# Designing a minibinder for an Rpn family nuclease

The target is an Rpn family recombination-promoting nuclease, or putative transposase, from *Succinatimonas hippei*, possibly a single domain of it. Its site is a largely hydrophobic surface of N-terminal helices and neighbouring strands and loops.

Target sequence: LNDAFFKNLFGRPGHEKYLISLLNSMFESFHQGRRIVIQTLSYLNREIDPITDNGKACRMDLMAQIDDGSIIDIEIQLLNSSSNTIRKRTLYYFSKLYERGIKSGDDYVNLRPCIMVNIVNFKLDEDEEFLSRYQLRKYNHDRILNDDIDFFFIELLS

Starting binder, 66 residues: SEEEEIEEEVRLLKLLYKFLYMIARNDKETLRAIREIMLEWVRENYGDDYADEMEDFMDFVEELFN

The two are predicted to dock like this:
């Protein structure tokens, strides 16, 4: 039900500006790494074909493509779930989305960033932050491998 | 029970509204849309009493952050 509301508000044709406003406000909270500012966005089909994959069938809550071709997936998990389950699921969804971004014969440079946004009703870490961003970083350095893996978590705590 | 499930869903929508208000407080057009769409959704799915309760909560959140 809560994902149905989210789709009714943010995933409805003509409501792109509301989703853009939400996402830009979230991105503005992070001052390091890739700066993301969305001007336009297109909704994408959120069904991933289960027939050609030996893995699980996937139906994402909301998926869109933004100005630079990056894919954004937004998932809402408010029912009881473990941090480990959500961490693994977001990696699995990223893998499926990233793999779909390239066809046989294409250069790997055509792969597009996949931005994974997870809205949860539990704490992921022991800290008090409710917005967090995870990227791949060179060990013991401040260097990010690339922008293609960009995971955001929103913790809805009272 | 079914009533307990509705109350939990309304509670989660309240948390969501509070979050959306905090993150998008500088975009009054978006906040107005969120409020109206959420109230209509609550009324249609849970009835007038819960929609009135949600509206009171939204008023409280807006006053708290002004």

Binder helix 1 runs past target F5 toward target F130, I154 and L156, while helix 2 lies against target F5, L9 and Y18. Residues belong to the binder unless marked as the target's. All structures and effects of sequence changes here are computational predictions, not measurements. Each variant is made from, and compared with, the best design so far.

## The helices over target F5 and Y18

The first variant combines L13I in helix 1 with A33I in helix 2, and predicted binding is about the same. Position 13 stays on target F5 while trading target N2 for L1, and position 33 still meets target Y18.

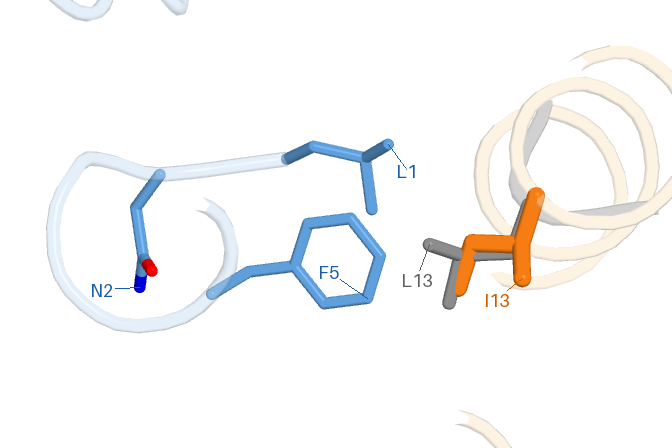
L13I beside target L1, N2 and F5, with the old side chain gray, the new one orange and target residues blue. The close-ups each come from a single predicted structure, whose polar contacts are dashed; the description keeps to bonds found in a majority of the models.

With T30G and Y46F, both in helix 2, predicted binding is far weaker. Glycine gives up threonine's packing against target Y18 and S21, and may also loosen the helix. Position 46 makes no lasting target contact either way, but could matter through the binder's fold.

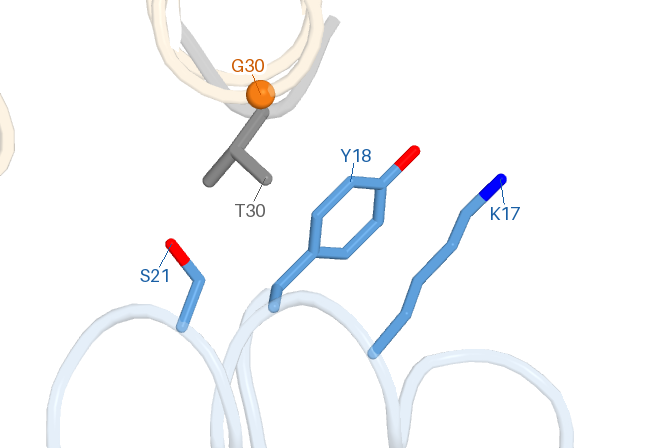
T30G near target K17, Y18 and S21.

L16A and F19L in helix 1 leave predicted binding essentially unchanged. Position 16 shifts from target F5 to L156, while L19 loses target L131 but holds target F130, I154 and L156. New packing by L12 and I23 may offset the smaller side chains.

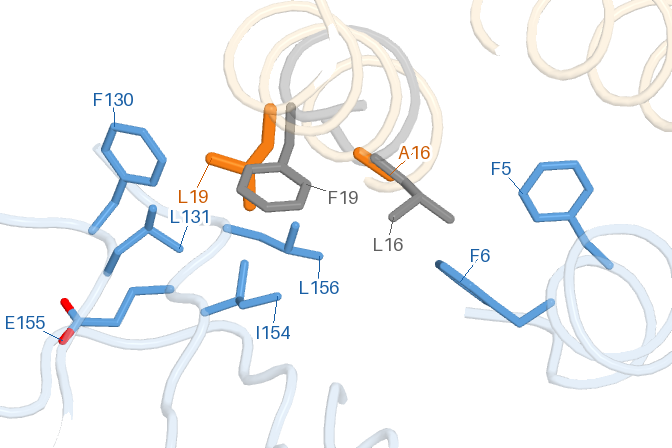
F19L and L16A among target F5, F130, L131, I154 and L156.

Pairing A33G with L64K makes little difference to predicted binding. G33 only grazes target Y18, but I34 and I37 now reach that ring, perhaps compensating. Position 64, in helix 3, stays outside the interface.

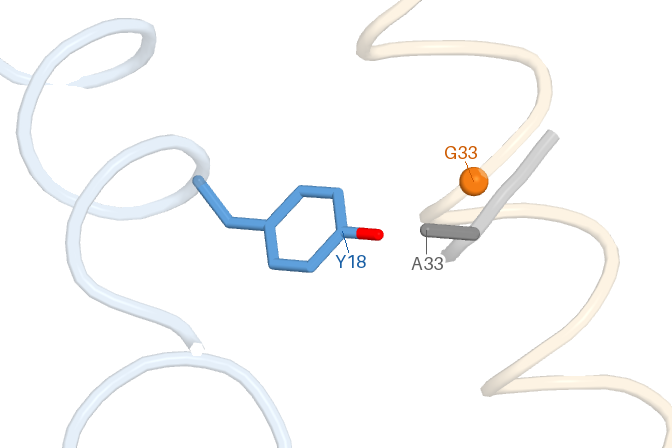
A33G beside target Y18.

R11Y in helix 1 and E29L in helix 2 give similar predicted binding. Position 11 swaps a glancing contact with target N121 for one with target L157. L29 loses the salt bridge to target K17, suggesting that this charge pair is dispensable.

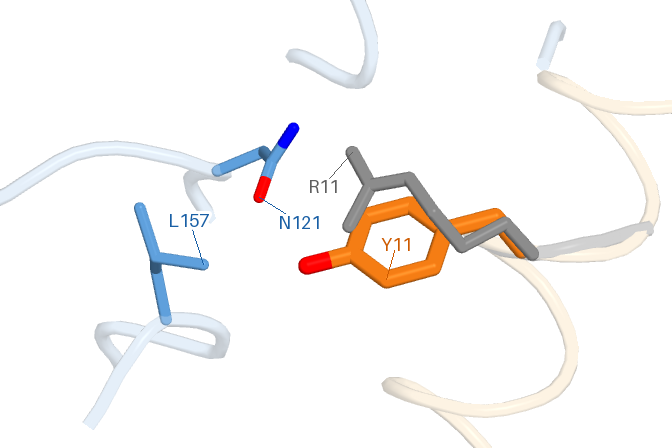
R11Y with target N121 and L157.

## Helix 2 along target L9

Changing helix 2 with M38D and W41S weakens predicted binding. M38 rests on target F5, whereas aspartate merely brushes target L9. Serine keeps tryptophan's contact with target F5 but not with target A4 or N8. Short polar side chains probably cover this nonpolar surface poorly.

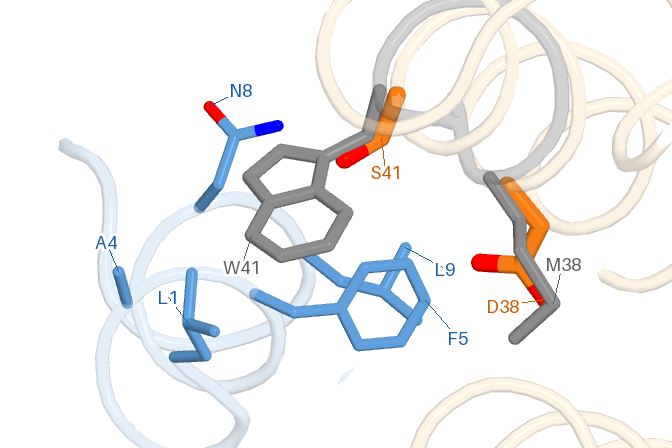
W41S and M38D against target A4, F5, N8 and L9.

For E29D with I37R, predicted binding is weaker. D29 loses the salt bridge, a loss already tolerated in E29L. R37 retains the contact with target L9 and hydrogen-bonds to target H15, but sits near target R12, making charge repulsion a plausible cause.

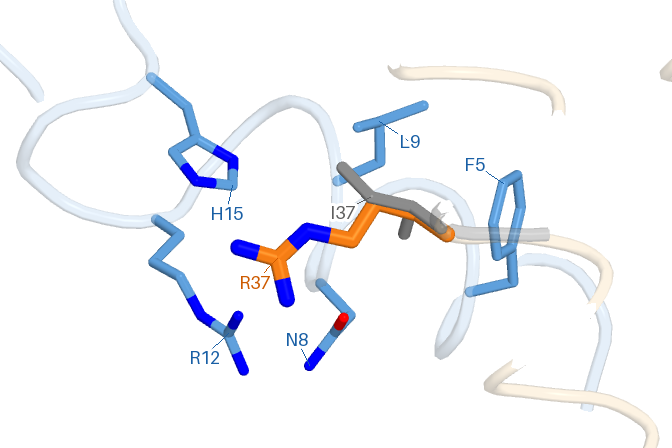
I37R near target L9, R12 and H15.

E9L in helix 1 and I34N in helix 2 make predicted binding far weaker. The binder can no longer be placed reliably, so its new contacts are unknown. Originally E9 only skims target L1 and N2, while I34 lies against target L9. Burying a polar amide there may be costly, though neither change is tested alone.

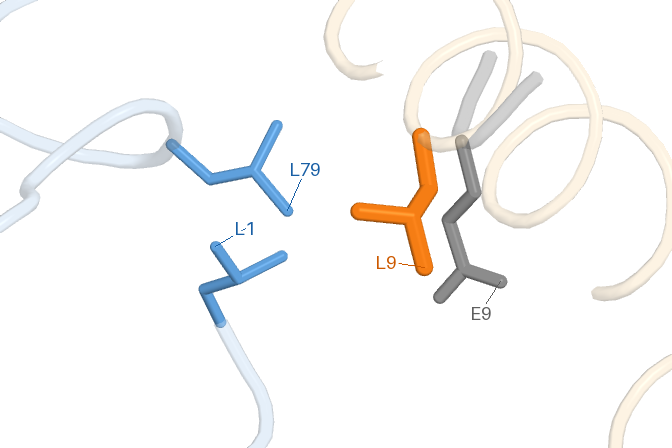
E9L with target L1 and L79.

## Toward the ends of the target chain

L15S with F19L, both in helix 1, leaves predicted binding about level. Serine replaces leucine's faint contacts with a hydrogen bond to the backbone of target L157. L19 again keeps most of phenylalanine's packing, so an aromatic ring seems unnecessary there.

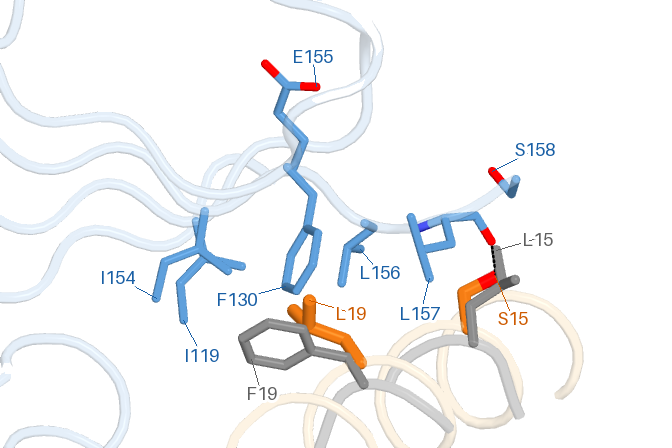
F19L and L15S near target F130, I154, L156 and L157.

With L12E and M22R in helix 1, predicted binding is stronger, and both changes are carried forward. Position 12 exchanges packing against target L78 and N121 for a hydrogen bond to target N2. R22 keeps methionine's contact with target F130 and adds a hydrogen bond to the backbone of target S158. Polar groups may suit these chain ends, which offer hydrogen-bonding partners.

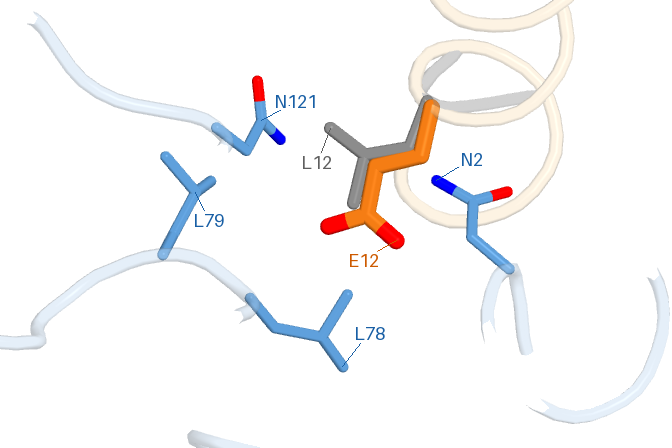
L12E among target N2, L78 and N121.

On this new background, E9D and W41F weaken predicted binding. Position 9 trades packing against target L1 for a backbone hydrogen bond to target N2. F41 still covers target L1, A4 and F5 but misses target N8, as serine does, hinting that tryptophan's reach matters.

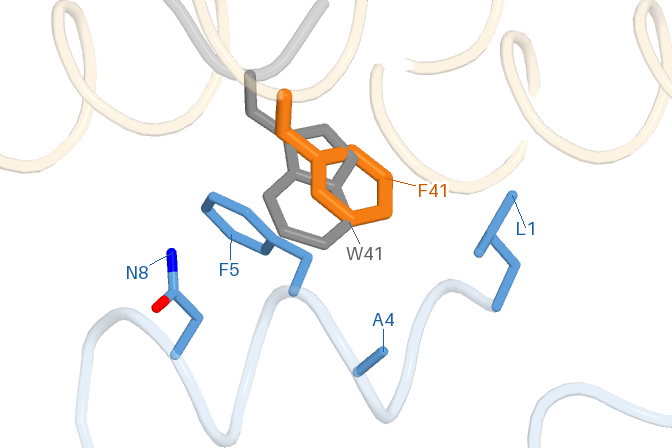
W41F against target L1, A4, F5 and N8.

R22V and A24S, the latter in the loop after helix 1, have no clear effect on predicted binding. Valine loses arginine's contacts with target F130 and S158, and serine loses alanine's light touch on target S25. R22 thus appears dispensable, although no variant isolates the contribution of L12E.

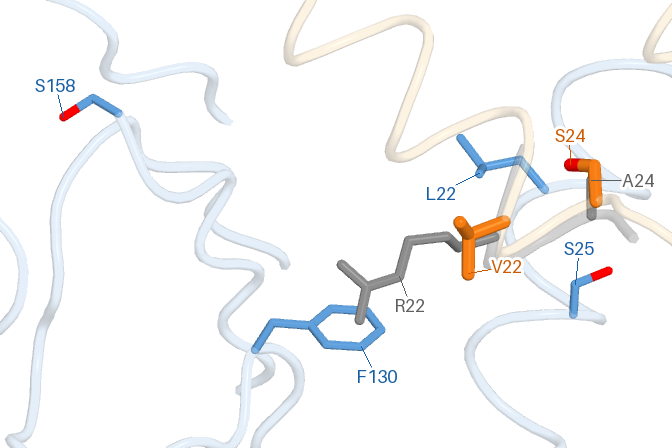
R22V and A24S near target S25, F130 and S158.

Introducing E12F and F19Y gives weaker predicted binding. F12 settles against target I76, L78 and L156 but forfeits the hydrogen bond to target N2. Y19 keeps the same neighbours as phenylalanine, bringing a hydroxyl into hydrophobic surroundings. Either change could be responsible.

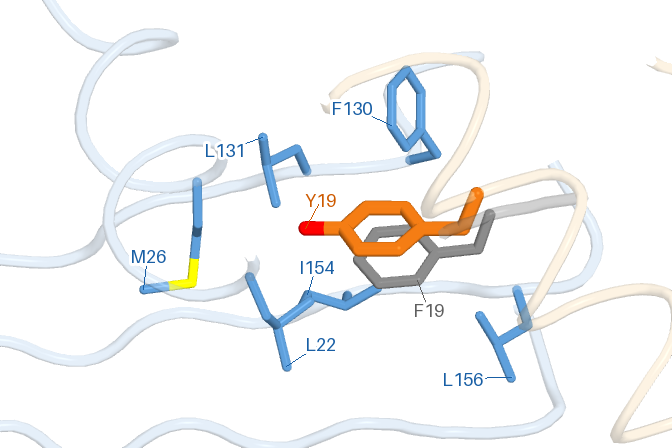
F19Y among target L22, F130, I154 and L156.

## The binder loop and target S21

A24N with I37L leaves predicted binding much as it is. N24 gains a hydrogen bond to target S21, while L37 sits more loosely on target L9 than isoleucine does. The effects may cancel, or both may be small.

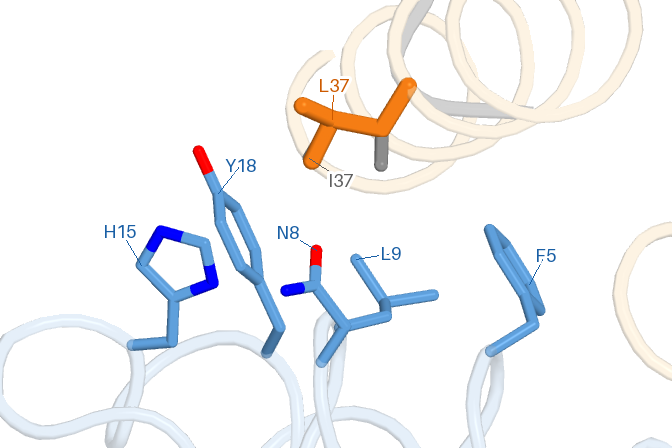
I37L near target F5, L9 and H15.

A24M and T30A together strengthen predicted binding, and both join the best design so far. Where alanine only grazes target S25, methionine lies against target S21 and L22. A30 stays on target Y18 but gives up threonine's packing and hydrogen bond with target S21, and the E29 salt bridge disappears. Added nonpolar contact may outweigh these losses. Alanine also favors helices, which could help explain the contrast with T30G.

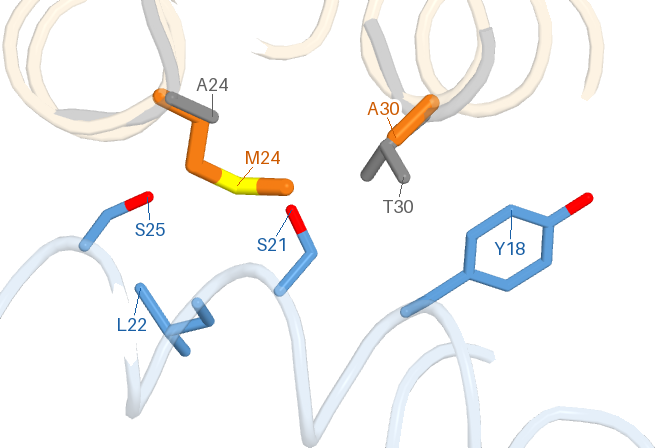
T30A and A24M beside target Y18, S21, L22 and S25.

## Helix 1 and the target backbone

With L13I and K18R in helix 1, predicted binding is stronger, and both changes are kept. Position 13 remains on target F5. Whereas K18 hardly reaches target S158, R18 hydrogen-bonds to the backbone of target L156, and E9 gains bonds to the backbone of target L1 and N2. The earlier neutral variant containing L13I hints at a role for arginine, but its background and partner change differ.

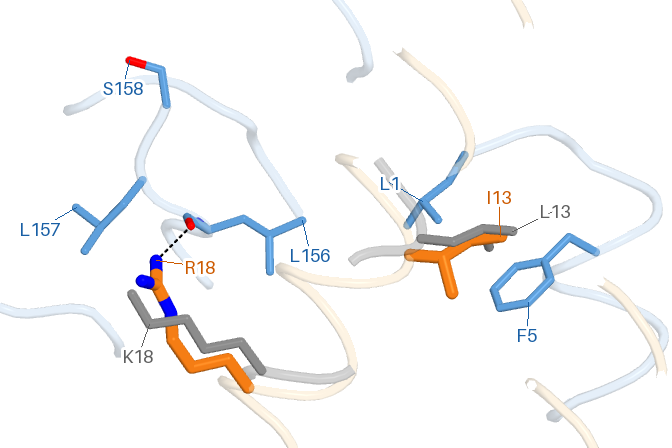
L13I and K18R with target L1, F5, L156 and S158.

Combining E12Q with I37T weakens predicted binding. In the best design so far, E12 contacts target L1 and L78 and hydrogen-bonds to the backbone of target L1. Glutamine preserves all this but removes the charge. T37 keeps target L9 and loses target H15 and Y18, so either reduced packing or the missing charge may explain the result.

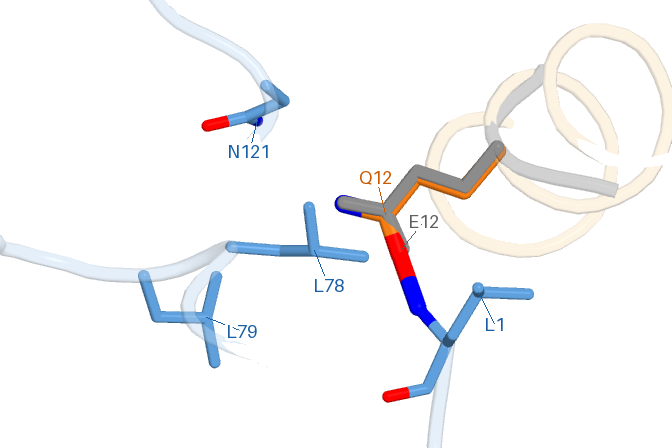
E12Q near target L1, L78, L79 and N121.

## What this target wants from a binder

The best design overall carries L12E, L13I, K18R, M22R, A24M and T30A, and its predicted binding is far stronger than that of the starting binder.

Final sequence: SEEEEIEEEVREIKLLYRFLYRIMRNDKEALRAIREIMLEWVRENYGDDYADEMEDFMDFVEELFN

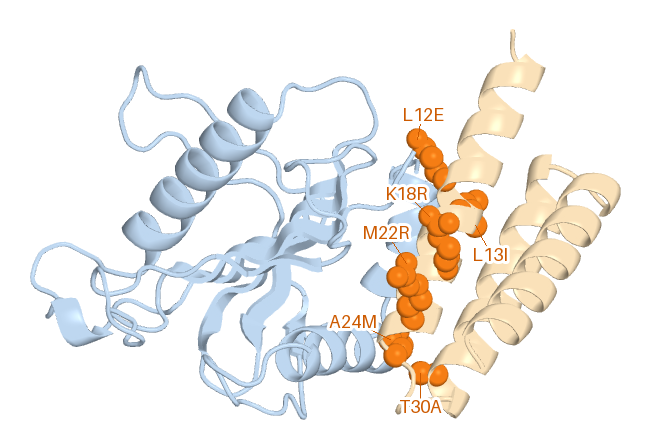
The final complex, with the target pale blue, the binder pale orange and side chains that differ from the start as orange spheres.

The predictions favor a hydrophobic centre. I13, L16, M38 and W41 surround target F5, I34 and I37 cover target L9 and Y18, and L20 meets target F10 and L22. Position 19 accepts phenylalanine or leucine against target F130, I154 and L156. Methionine at 24 paired with alanine at 30 suits the target helix bearing Y18, S21 and L22.

At the edges, they favor side chains that hydrogen-bond to the backbone near the target's ends: glutamates at 9 and 12, and arginine at 18. Positions 11, 22, 29 and 33 appear more forgiving.

Although every change comes in a pair, the predictions argue against glycine at 30, polar or charged residues at 34, 37 and 38, and smaller side chains at 41. Phenylalanine or glutamine at 12 and tyrosine at 19 also warrant caution.